# Designing a minibinder against sarcosine oxidase subunit gamma

The target is sarcosine oxidase subunit gamma from an unclassified Pararhizobium.

Target sequence: MDDILKDLQACPLDRVWVPGHYGAALTTEKSGITLERTTPTSLVQLSLFPGQEKKALTALKKQGIQAFPESGHADLATKLSIYSLGAGRYWLESAATDLHSSLASAIPAETGSVTDLSSALTALTVSGSDVTTVLAKGIAVDLHTQNFLVGKVAQTNVHHMPVMLVRLETNQFRLFAFSTYAESTLHWLENACRNHGFQRI

Starting binder sequence: SYFGLDFEELNKLSPEEQLQKLINLYQSAKDKGDREAMHYHVEVMLFYDPDAEEKISDPDLRKNFRKVKNHFQ

Structure prediction before any mutation:
């Protein structure tokens, strides 16, 4: 009981999330979209001053970080994922609860800043054979082309809400949004999925 | 564009240029008395640079940025 309540309070979407099948299937086939709350335990922004990437990597060796991904790409790993947003900005994600304090201790103030985003962002994973069609309804980035391949990261928008978008697999995306927009982002996604049908898991 | 913001255009800019463009959009909204647009642009500023407070010279904007940031705790 208490563990279920902790899970329900770990993300702003928890109070509105009832698993099940939703929307209207326009065909007799199964729904094409699955939605999952995937808000990370720890999410940290690392903002480096120009030319400080090498010094930062030296400082972060003991944290297990040996390279930054190219701009607009992610290095997705079980224990630590790194998202390169461009211009010396990185998001780091981990299931460890001490990610922010570890990075803040390791990075000198003259090298860059370390900002805890763990309570500020909510994440949703959207998957299924129709997912690119659904997201294209509100995202200006061309998701259909080779320009947004698996591992690509973009700071963009869904409708009028800023998001960080990641392509995890051919038919799977993850969206990070400010928690204050999380219900609006979900509402937009579900409306966009309505004619395709969708499952909350 | 929404409240004058084009994300494709914004995302091609450097971080300094992004912040300055958002500051200009905020000021235009303020001149029109559009409080909803003012708040929206602050939220976008925060999303692009959660540490922008010390880079903002306008005291009214800096105060609003701090208020919105504190909302996230």
């Amino acid at each position: 009981m208490d563990d279920i309540l902790k899970d329900l309070q770990a993300c702003p979407l928890d109070r509105v999330w009832v698993p099940g099948h939703y929307g209207a299937a326009l065909t007799t086939e199964k729904s094409g979209i699955t939605l999952e709350r995937t808000t990370p335990t720890s999410l940290v922004q690392l903002s480096l001053f120009p030319g400080q990437e090498k010094k930062a990597l030296t400082a972060l060796k003991k944290q297990g970080i040996q390279a930054f991904p190219e701009s607009g790409h992610a290095d997705l790993a079980t224990k630590l994922s790194i998202y390169s947003l461009g211009a010396g900005r990185y998001w780091l994600e981990s299931a460890a609860t001490d990610l922010h304090s570890s990075l803040a201790s390791a990075i000198p103030a003259e090298t860059g800043s370390v900002t805890d985003l763990s309570s500020a962002l909510t994440a949703l994973t959207v998957s299924g054979s129709d997912v690119t069609t659904v997201l294209a309804k509100g995202i200006a980035v061309d998701l259909h082309t080779q320009n947004f391949l698996v591992g690509k990261v973009a700071q963009t928008n869904v409708h009028h809400m800023p998001v960080m978008l990641v392509r995890l697999e051919t038919n799977q995306f993850r969206l990070f949004a400010f928690s204050t927009y999380a219900e609006s982002t979900l509402h937009w996604l579900e409306n966009a999925c309505r004619n395709h049908g969708f499952q909350r898991i | 564009s929404y409240f004058g913001l084009d994300f494709e255009e914004l995302n091609k800019l450097s971080p300094e240029e992004q912040l300055q463009k958002l500051i200009n959009l905020y000021q235009s909204a303020k001149d029109k008395g559009d409080r909803e647009a003012m708040h929206y642009h602050v939220e976008v500023m925060l999303f692009y640079d959660p540490d922008a407070e010390e880079k903002i010279s306008d005291p009214d904007l800096r105060k609003n940025f701090r208020k919105v940031k504190n909302h996230f705790q």

Every structure here, and every gain, loss or tie in binding, is computed rather than measured.

## Trial 1: F7I/E8M

Only variants predicted to improve on the reference, the best design so far, are kept. Does F7I/E8M qualify against the starting binder?

Result: It doesn't; predicted binding goes down. In the binder's first helix, Phe7 rests against target Asn157 and Pro162, whereas Ile7 meets Thr156 and Asn157. Met8 keeps Glu8's contact with target Ala140. Losing the ring against proline may be the cost, but the two swaps cannot be separated.

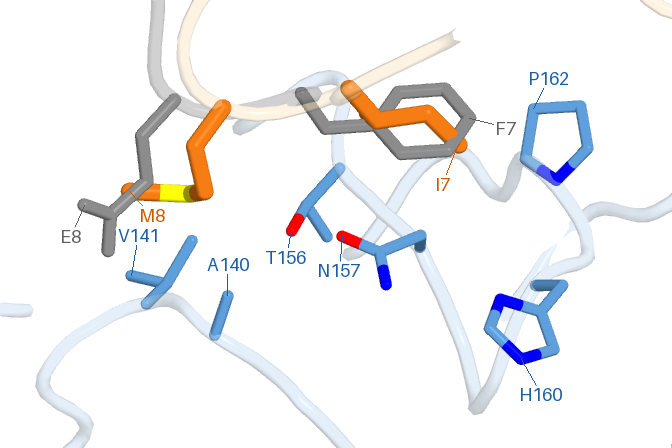
F7I/E8M near target Ala140, Thr156, Asn157 and Pro162, with old side chains gray, new ones orange and target residues blue. Here and below, any dashes link polar atoms that lie close in one sampled model; the description keeps to bonds found in a majority of the models.

## Trial 2: F7T/F47Y

Is F7T/F47Y predicted to be affinity-enhancing, affinity-reducing or neutral?

Result: Strongly affinity-reducing, by prediction. Phe47, in the binder's third helix, lies on a largely nonpolar patch of target strands: Trp91, Gln155, Pro162, Val163, Met164 and Phe178. The variant cannot be placed reliably on the target. Both swaps bring hydroxyls to positions where phenylalanine packs, and either could be responsible.

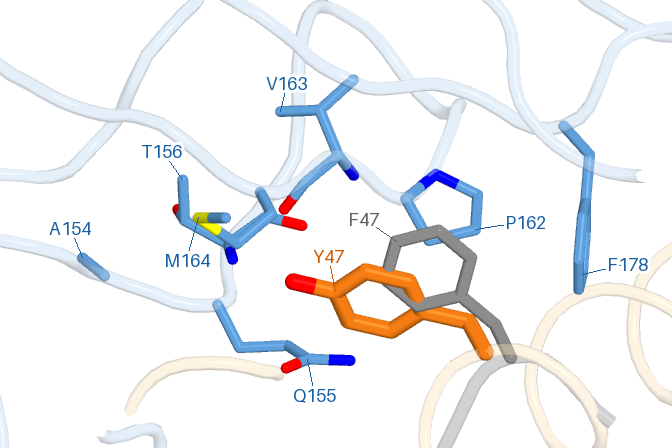
F47Y laid onto the reference pose, near target Gln155, Pro162, Val163, Met164 and Phe178.

## Trial 3: E43N

What does E43N do to the modelled interaction?

Result: It loosens the modelled interaction. Glu43, in the binder's third helix, touches and hydrogen-bonds to target Tyr181; Asn43 only touches it. The binder shifts and forms other bonds, but its Phe7 leaves target Asn157 and Pro162, and its Asn11 loses a bond to the target's Gln155 backbone. A short polar side chain may fill this spot poorly.

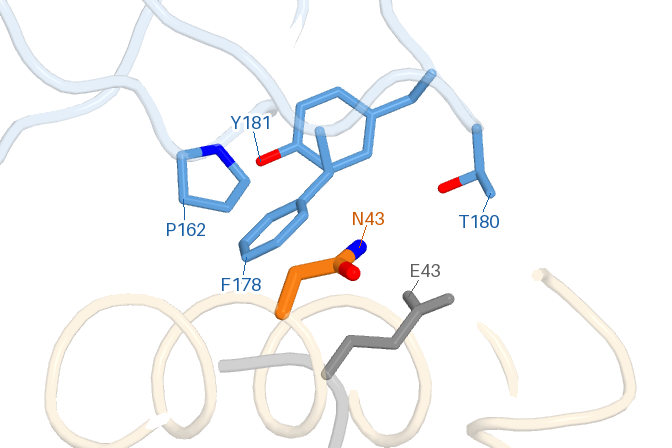
E43N near target Pro162, Phe178, Thr180 and Tyr181.

## Trial 4: F72G

What binding outcome is expected of F72G relative to the reference?

Result: Likely comparable, so the reference stays. Phe72, in the binder's fourth helix, covers target Ala120, Phe178 and Thr180, while Gly72 only grazes Thr180. The lost contacts do not explain the tie, which suggests the ring contributes little here.

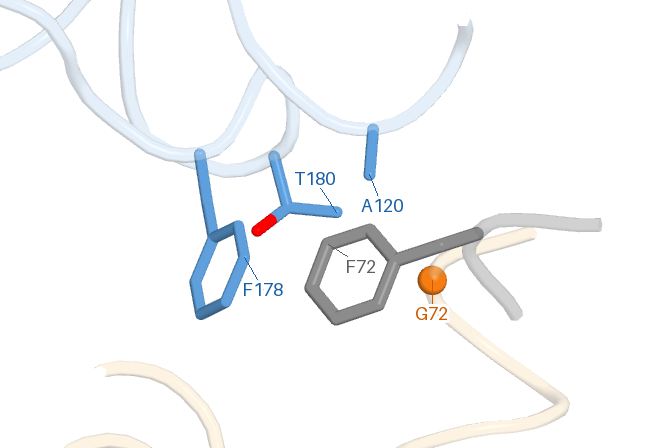
F72G near target Ala120, Phe178 and Thr180.

## Trial 5: F47K

Suppose a variant must at least match the reference in predicted binding. Does F47K clear that bar?

Result: No, it is predicted to fall far short. Binder Phe47 nestles among target Trp91, Pro162, Val163, Met164 and Phe178, but with lysine no dependable arrangement emerges. Burying a charge among these nonpolar groups is probably too costly.

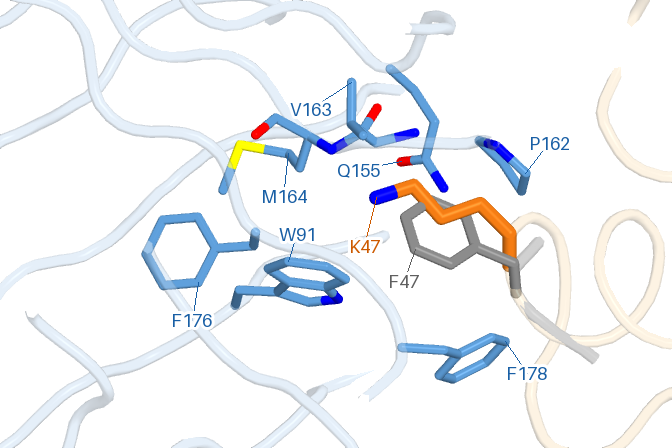
F47K laid onto the reference pose, near target Trp91, Pro162, Met164 and Phe178.

## Trial 6: Y2K

Does Y2K qualify as a predicted improvement?

Result: It doesn't; computed binding drops sharply. Tyr2, in the binder's opening loop, leans on target His160, and the lysine variant has no trustworthy placement. A long, positively charged side chain may suit this neighborhood badly, though there are no new contacts to confirm it.

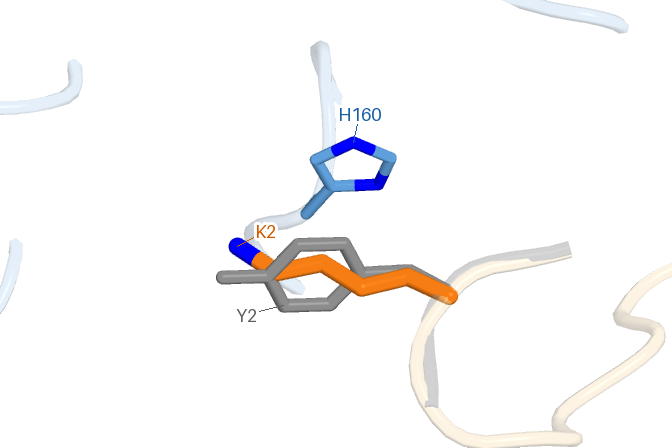
Y2K laid onto the reference pose, beside target His160.

## Trial 7: D51Y

Should D51Y be classed as enhancing, reducing or neutral for predicted affinity?

Result: It reduces predicted affinity. Asp51, in the loop after the binder's third helix, hydrogen-bonds to target Ser113 and Thr115. Tyr51 keeps the Thr115 bond but merely rests against target Ser47 and Ser113. Binder Pro15 and Pro50 also lose touch with target Ala87 and Leu117, respectively. A compact carboxylate seems to fit these hydroxyls better than a bulky ring.

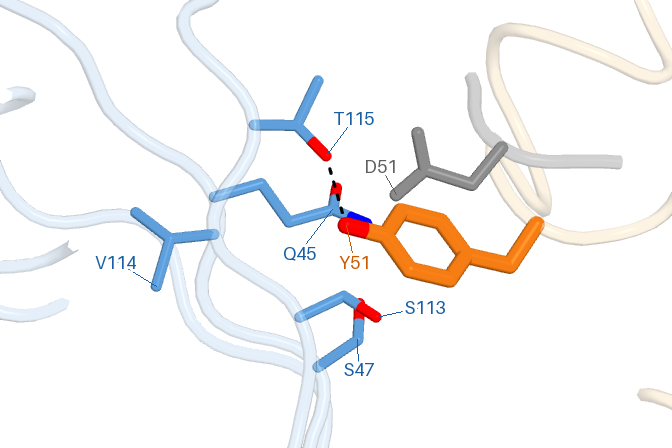
D51Y near target Ser47, Ser113 and Thr115.

## Trial 8: H71A

How does H71A affect the computed interaction?

Result: Nothing notable happens; the computed interaction holds. His71, in the binder's fourth helix, only brushes target Thr180, and Ala71 makes no lasting contact. Binder Phe47 loses its backbone bond to target Gln155 without evident cost. The histidine appears dispensable here, but the swap is not kept.

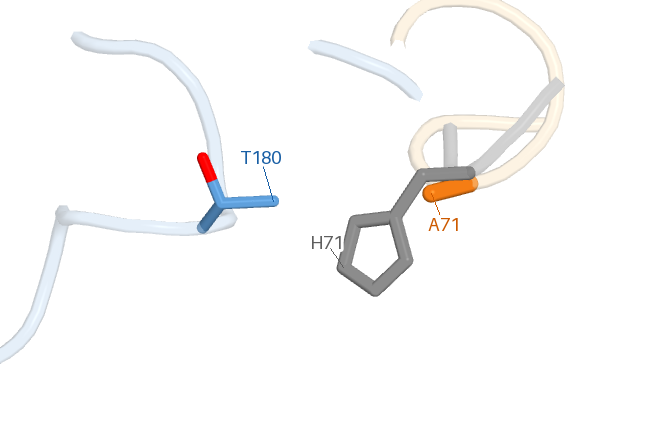
H71A beside target Thr180.

## Trial 9: Y48R

How is Y48R expected to bind compared with the reference?

Result: Binding is likely to be severely impaired. Tyr48, late in the binder's third helix, lies against target Gln155 and bonds through its backbone to target Arg89. The variant finds no convincing position, perhaps because the new arginine and Arg89 repel each other.

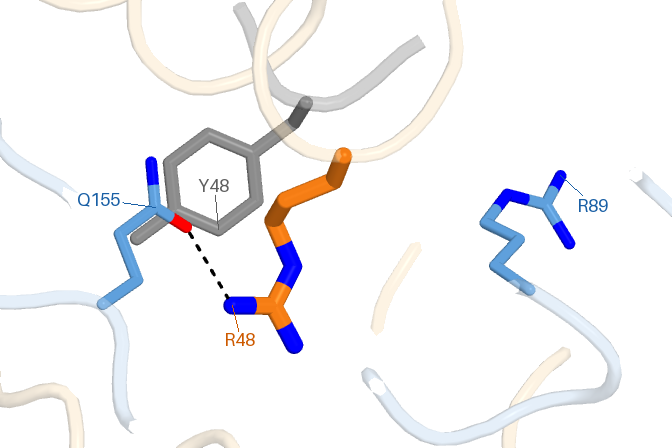
Y48R near target Arg89 and Gln155.

## Trial 10: V44G

Is V44G predicted to bind at least as well as the reference?

Result: No, its predicted binding falls short. Binder Val44 has only a glancing contact with target Pro162, and Gly44 has none that persists. So small a loss hardly explains the result; glycine may instead destabilize the third helix, which carries Phe47 and Tyr48.

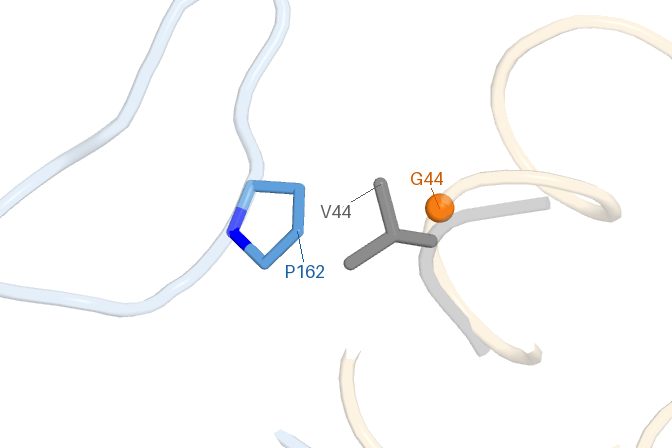
V44G beside target Pro162.

## Trial 11: Y2N/F47M

If only predicted gains count, does Y2N/F47M qualify?

Result: It qualifies; predicted binding goes up, and this variant becomes the reference. Where Tyr2 touches target His160, Asn2 hydrogen-bonds to target Asn157. Met47 retains Phe47's contacts with target Trp91 and Phe178, and its backbone bond moves from target Gln155 to Gln45. The binder shifts, bringing its Phe3 onto target His160 and its Phe7 onto target Gln155.

Flexible, nonpolar methionine plausibly suits a patch that lysine does not, and asparagine offers hydrogen bonding without charge. Neither swap is tested alone, so the gain belongs to the pair.

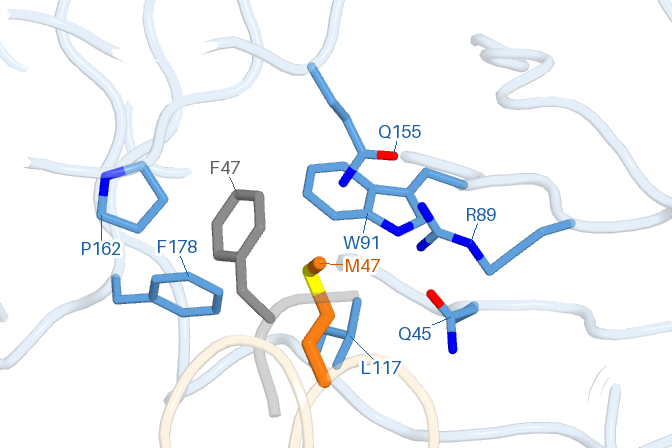
F47M near target Gln45, Trp91, Gln155 and Phe178.

## Trial 12: E43Y

Added to Y2N/F47M, is E43Y predicted to be affinity-enhancing, affinity-reducing or neutral?

Result: Strongly affinity-enhancing in the prediction, making this the new reference. Before the swap, binder Glu43 contacts target Phe178 and Thr180 and hydrogen-bonds to the latter. Tyr43 does all this and also reaches target Ile4 and Tyr181. The binder shifts again: its Gln18 bonds to target Arg89, and its His39 moves from target Thr180 and Tyr181 to Ile4. The large ring probably covers this partly nonpolar surface better than glutamate or asparagine can.

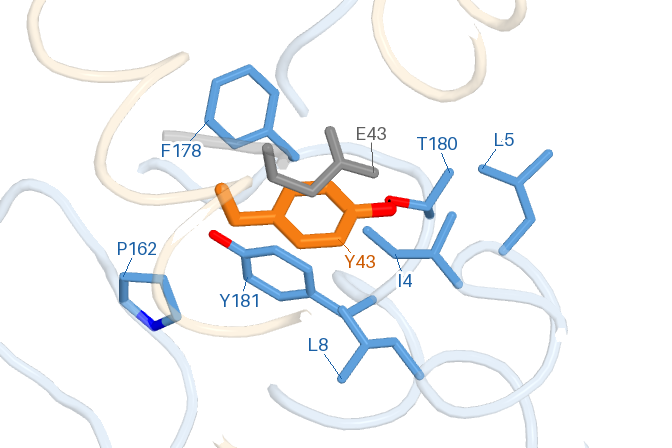
E43Y near target Ile4, Phe178, Thr180 and Tyr181.

## Trial 13: Y43L/F72Q

What does Y43L/F72Q do to the predicted interaction?

Result: Nothing notable; the predicted interaction holds, and neither swap is kept. Leu43 touches target Pro162 and Tyr181 but gives up Tyr43's contacts with Ile4, Phe178 and Thr180. Gln72 preserves Phe72's packing and trades a bond to target Ser119 for bonds to Ser179 and Thr180. Gains at one position may offset losses at the other, or both swaps may be harmless.

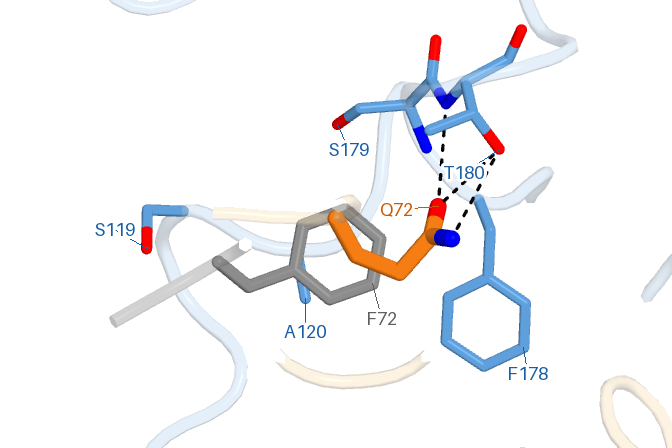
F72Q near target Ser119, Ala120, Phe178, Ser179 and Thr180.

## Trial 14: Q18M

What is the expected effect of Q18M on binding?

Result: Binding is likely impaired relative to the reference. Gln18, in the binder's second helix, hydrogen-bonds to target Arg89, whereas Met18 finds no stable partner. Binder Asn11 also loses its bond to target Gln155. Methionine lacks an amide oxygen to accept a bond from arginine, which may explain the decline.

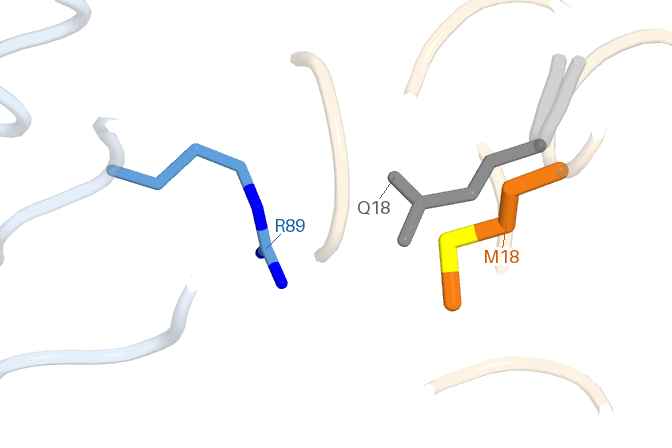
Q18M beside target Arg89.

## Trial 15: E36D

Does E36D at least equal the reference in computed binding?

Result: Yes, computed binding matches, and the reference stays. Glu36, in the binder's third helix, just skims target His160, and the shorter Asp36 makes no consistent contact. Binder His71 picks up target Leu8 without evident benefit. Position 36 appears peripheral.

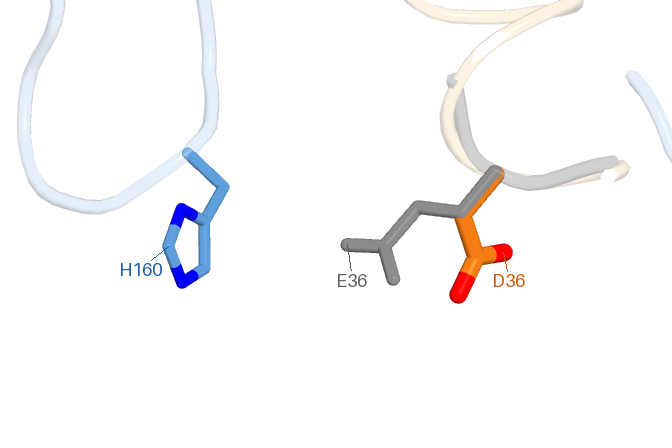
E36D beside target His160.

## What this target wants from a binder

The best design carries Y2N/E43Y/F47M. It has a confidently modelled interface and is predicted to bind far better than the start.

Final binder sequence: SNFGLDFEELNKLSPEEQLQKLINLYQSAKDKGDREAMHYHVYVMLMYDPDAEEKISDPDLRKNFRKVKNHFQ

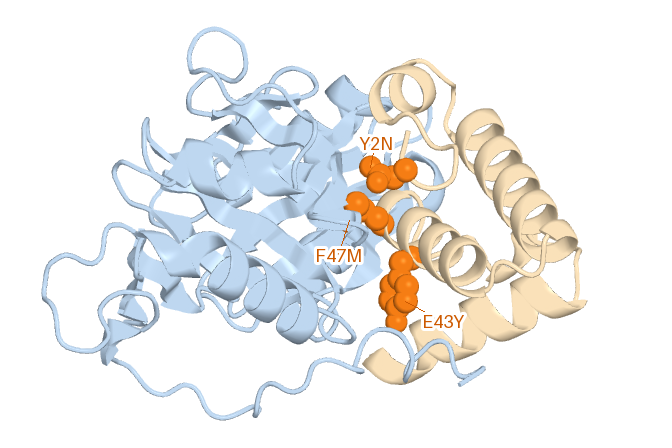
The whole final complex, with the target pale blue, the binder pale orange and the side chains changed by Y2N/E43Y/F47M as orange spheres.

The predictions favor an interface built on the binder's third helix. Position 47 calls for a nonpolar side chain against target Pro162, Val163 and Phe178, with methionine doing well when paired with binder Asn2. At position 43, tyrosine gives the clearest gain, spanning target Ile4, Phe178 and Tyr181 while bonding to Thr180, although leucine matches it alongside binder Gln72. Binder Tyr48 and Val44 are worth retaining.

Around this core, the predictions favor hydrogen-bonding side chains: binder Gln18 for target Arg89, and binder Asp51 for target Thr115. Binder positions 36, 71 and 72 tolerate the swaps tried. The predictions disfavor positive charge at 2, 47 or 48, asparagine at 43, glycine at 44, tyrosine at 51 and methionine at 18, as well as both double swaps that remove Phe7.